Scientist: How does a minibinder grip a surface where greasy and aromatic side chains lie among charged ones? That is the problem posed by this site on a DUF3997 domain-containing protein from Flavobacterium.

The target sequence is: MFISFVSCDPYDNRLTIINRTNLSLVISDRLWSKDTSIYNNKIAIDNFEFYEYQVLPYSSKKITTSGSWDRGFKNDTLVILIYNKEAILKKRVEKPSENYDIEQIIYVSRNYIKKNDWKINVNPKKTSKIVRL

The starting binder, 64 residues long, is: MSELERKAMAVVRRAMAGEDMSEEELHEGIKILDKYYLKTKDPRVKKILDEAALIIYRRLEALN

Predicted starting complex, target first:
């Protein structure tokens, strides 16, 4: 529950993901501060993220984190991971897996997110999965 | 209507209606919803499956 003392850090719901694709997305905010090879790594998604952080095709959703999104910035950059829900489900149905391929990696500057009122548009993936905002 | 579709829609009806479901039924229900999600091509059905799965997940979390 957020109260007038929100600086005391229970939850932060500022971030909005706007899904401009025909895919069901799962959002993850796990950060890799020292791993420059993150693009090739599969990163685990827990059940909370899978069920609570889904963004339906052509819709938007506020993504609430415990604490503050400001703690996730390193070098004034926040990293948001985008997964394709169907790709996750195919692996879960076939056999258990903790790690899944990343659909997009979005690097968001602190300046960009403030100027855009904490909204991030997720567009269809081009040739690269890397998006720098 | 396929057997998987029939089972999935039954799970949806029970979840949406708030019917009592055992922990085993909740776990099996999610598996059925996930399997049908991969087979259906109808985005309206996919949305309903997502809504039901979220209901069941939250009920499972309340048990733990």

Colleague: The binder meets the site with its second and third helices. Every structure and binding effect we discuss is a computed estimate, untested by experiment.

Scientist: The first round is Y37W, in binder helix 2. The tyrosine hydrogen-bonds to target S24 and rests against K85, E86 and L89. What happens?

Colleague: It comes out ahead in the prediction and joins the parent sequence, the best design so far. Tryptophan touches the same residues without the hydrogen bond. Binder K46 loses its salt bridge to target E86, while binder A53, L54 and Y57 gain contacts with target Y51, E52 and F48, respectively. The broader ring may seat both helices better.

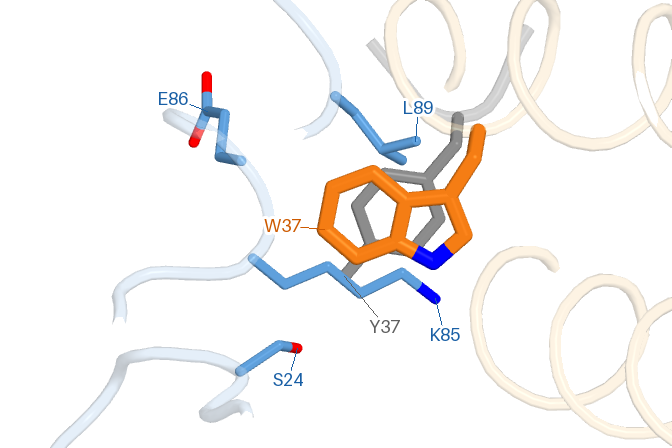
Y37W, with the old side chain gray, the new one orange, and target S24, K85, E86 and L89 blue. Throughout, dashed lines are the polar contacts of just the one model drawn; some don't hold up in repeat predictions, and the text doesn't count them.

Scientist: What about Y57Q, in helix 3? That tyrosine now lies against target N47, F48, Y51 and E52.

Colleague: The calculation strongly disfavors it. Glutamine keeps only target Y51, and helix 2 loses contacts with target Y51 and V93. A small polar amide probably cannot replace the ring's broad surface.

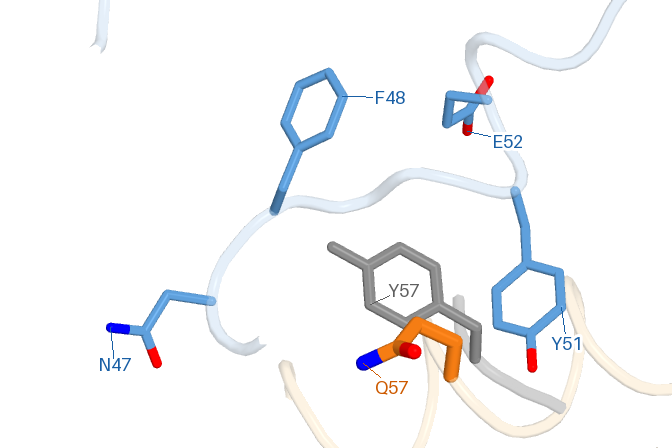
Y57Q beside target N47, F48, Y51 and E52.

Scientist: K35 in helix 2 leans on target V93. How does K35R fare?

Colleague: It comes out far behind. Arginine only grazes V93, binder L38 loses that valine, and binder Y57 loses target N47. The charge is unchanged, so the wider guanidinium group may be the difficulty.

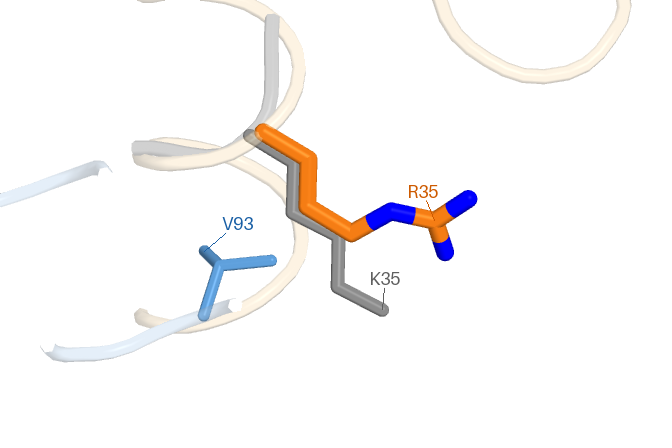
K35R beside target V93.

Scientist: E61K reverses a charge in helix 3, where the glutamate has no consistent target partner. Does it matter?

Colleague: The prediction is essentially unchanged, so the parent sequence keeps E61. Lysine just brushes target F48, suggesting a peripheral position.

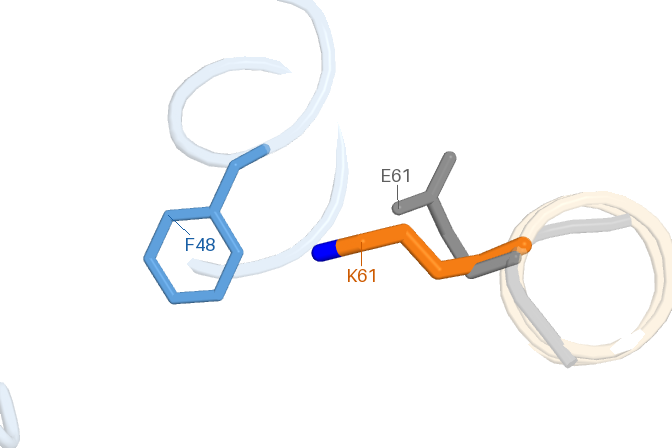
E61K with target F48.

Scientist: L38 in helix 2 sits against target L89, K90 and V93. What does L38V do?

Colleague: It is heavily disfavored, and the model finds no reliable placement for the binder. Valine is shorter and branches near the backbone, so it may both fall short of the patch and suit the helix less well.

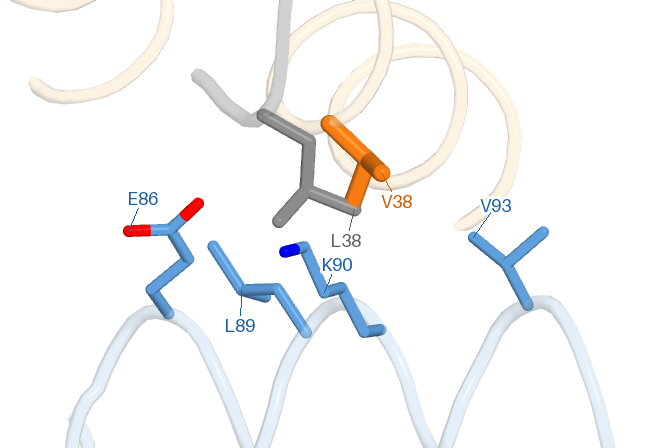
L38V with target E86, L89, K90 and V93.

Scientist: And L54F, in helix 3, where leucine touches target Y51 and E52?

Colleague: That comes out about level, and L54 stays. Phenylalanine keeps both partners, but binder I30 and A53 lose target Y51, and binder K47 loses target L56. Any benefit from the ring may be offset by those losses.

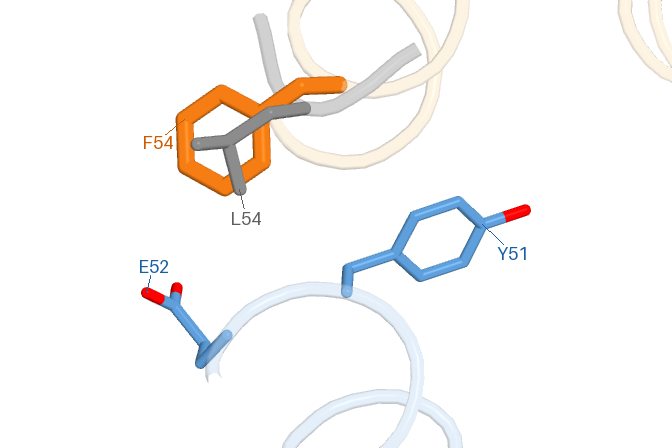
L54F beside target Y51 and E52.

Scientist: How about L38P, replacing the leucine that meets target L89, K90 and V93?

Colleague: It falls far behind in the prediction, with no trustworthy bound arrangement. Proline lacks the backbone amide hydrogen and probably distorts helix 2.

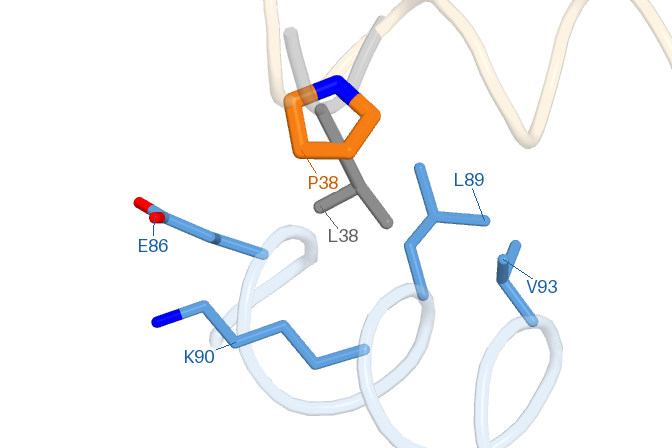
L38P laid onto the parent's pose, near target E86, L89, K90 and V93.

Scientist: R58 in helix 3 forms a salt bridge with target E52. What follows from R58F?

Colleague: The calculation disfavors it by a wide margin and leaves the binder's position uncertain. Phenylalanine cannot pair with a carboxylate, so the missing bridge is a plausible cause.

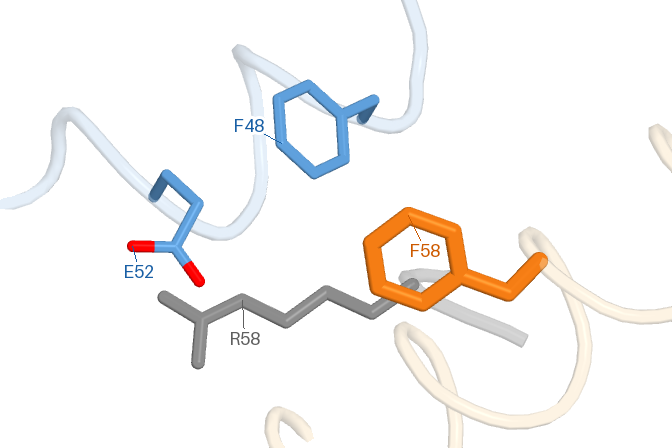
R58F with target F48 and E52.

Scientist: L38N puts an amide where leucine contacts target L89, K90 and V93. How does it compare?

Colleague: It trails the parent sequence badly, and no dependable complex emerges. A short polar group probably makes a poor partner for that largely hydrocarbon surface.

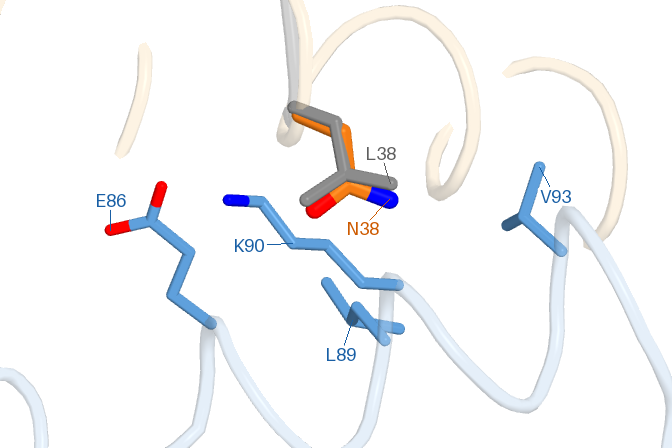
L38N overlaid on the parent's pose, with target E86, L89, K90 and V93.

Scientist: A53 in helix 3 touches target Y51. What about A53V?

Colleague: It is strongly disfavored. Valine still meets Y51, but binder K35 and L38 lose target V93, and binder Y57 loses target N47. The added bulk may nudge the binder out of place.

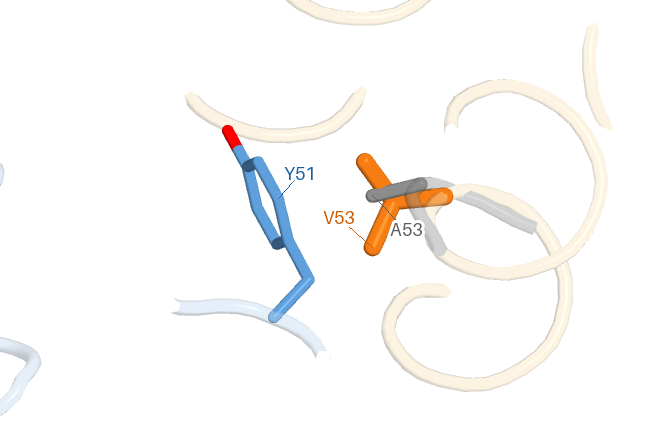
A53V beside target Y51.

Scientist: K35Y swaps the lysine lying on target V93 for a ring. What is the result?

Colleague: It comes out behind. Tyrosine keeps V93, and binder D34 gains a salt bridge to target R92, but binder L38 loses V93 and binder Y57 loses target N47 and F48. As with arginine, a wider side chain seems to disturb packing elsewhere.

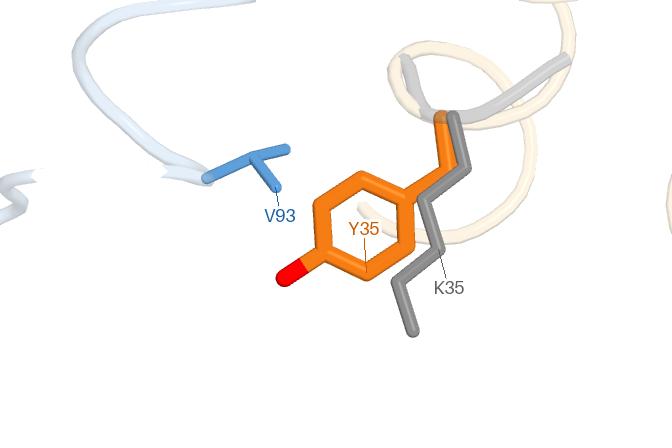
K35Y beside target V93.

Scientist: Binder W37 covers target S24, K85, E86 and L89. How does W37L do?

Colleague: The prediction puts it far behind, without a clear binding geometry. Since tryptophan also beats tyrosine, a large flat surface seems to matter more than hydrophobicity alone.

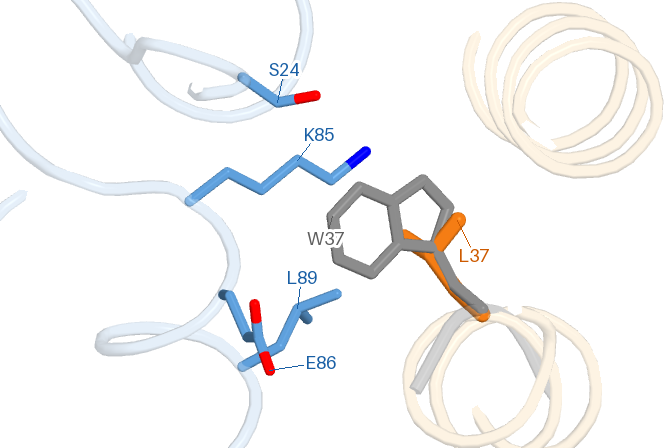
W37L laid onto the parent's pose, with target S24, K85, E86 and L89.

Scientist: And L38K, at the leucine facing target L89, K90 and V93?

Colleague: It is sharply disfavored, and its contacts cannot be read with confidence. Lysine would bring a positive charge onto a greasy patch beside target K90, which is probably costly.

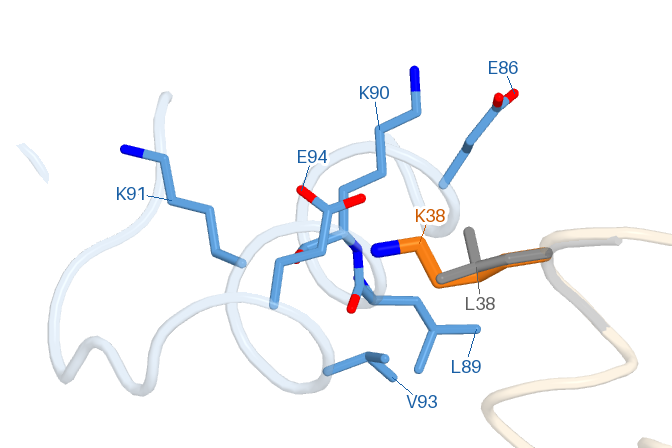
L38K overlaid on the parent's pose, among target residues including E86, L89, K90 and V93.

Scientist: L38M offers target L89, K90 and V93 a different nonpolar side chain in place of leucine. What happens?

Colleague: It comes out far behind, with no convincing docked structure. Methionine is hydrophobic and comfortable in helices, so together with the other substitutions here, this suggests that leucine's particular shape matters.

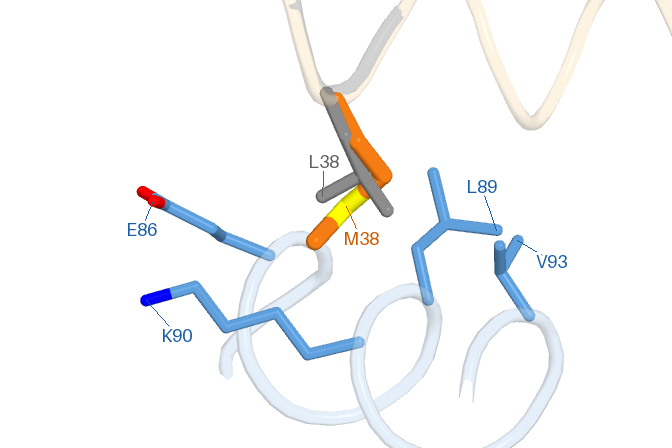
L38M with target E86, L89, K90 and V93.

Scientist: What of Y57M, where the binder's ring spans target N47, F48, Y51 and E52?

Colleague: The calculation strongly disfavors it. Methionine retains all but E52, and binder E61 gains target F48, so the contacts hardly explain so large a drop. Like glutamine, it may lack the rigid, flat shape that suits this spot.

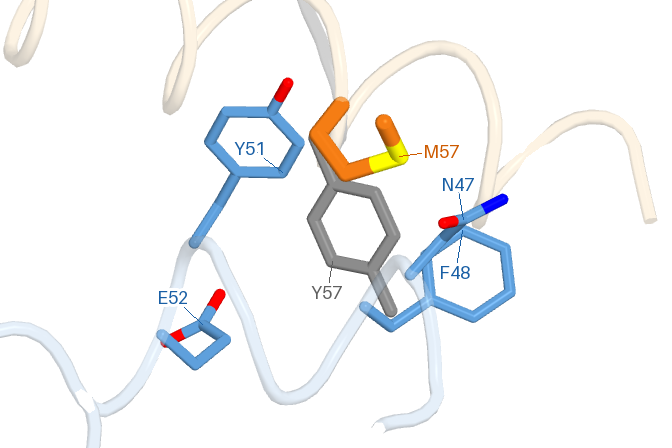
Y57M beside target N47, F48, Y51 and E52.

Scientist: D34 in helix 2 rests on target L89. How does the round with D34A go?

Colleague: It comes out far ahead and enters the parent sequence. Alanine still touches L89, and the binder shifts. Binder I30 trades target Y51 for R92, binder L38 gains target E86, and binder D50 gains target F50, while binder W37 gives up target S24 and E86. Removing a carboxylate beside a leucine probably lowers the cost of shedding water, and alanine also favors helices.

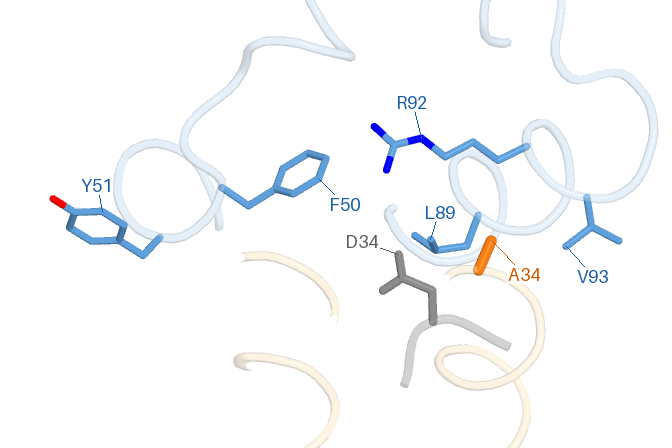
D34A with target F50, Y51, L89, R92 and V93.

Scientist: Which design is best overall?

Colleague: Y37W/D34A, which the calculation greatly favors over the start and models in a confident complex.

Its sequence is: MSELERKAMAVVRRAMAGEDMSEEELHEGIKILAKYWLKTKDPRVKKILDEAALIIYRRLEALN

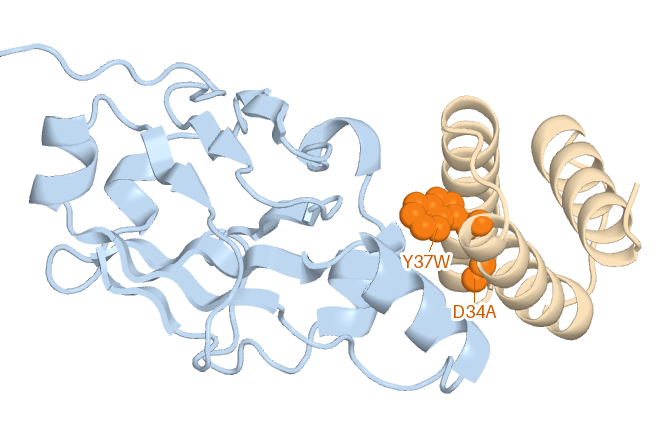
The whole final complex, with the target pale blue, the binder pale orange and the Y37W/D34A side chains as orange spheres.

Scientist: So what does this target want from a binder?

Colleague: The predictions favor a nonpolar face on helix 2 around target L89: a small, uncharged alanine at 34, a broad tryptophan at 37 that also covers target K85, and specifically leucine at 38, which reaches target E86 and K90. At binder position 35, against target V93, lysine is preferred to arginine or tyrosine.

On helix 3, they favor small A53, aromatic Y57 and positively charged R58, while positions 54 and 61 each tolerate the one alternative tried. These preferences, like those at 35, 37 and 38, come from before the binder shifts. In the final model, binder Y57 touches target D46 and hydrogen-bonds to R92, binder L54 meets target N47 and E49, and binder D50 keeps its salt bridge to target K85, but the R58 bridge no longer appears.

For predicted binding, avoid aspartate at 34, replacing L38, adding bulk at 35 or 53, trading the charge at 58 for a greasy ring, and removing the aromatic rings at 37 and 57.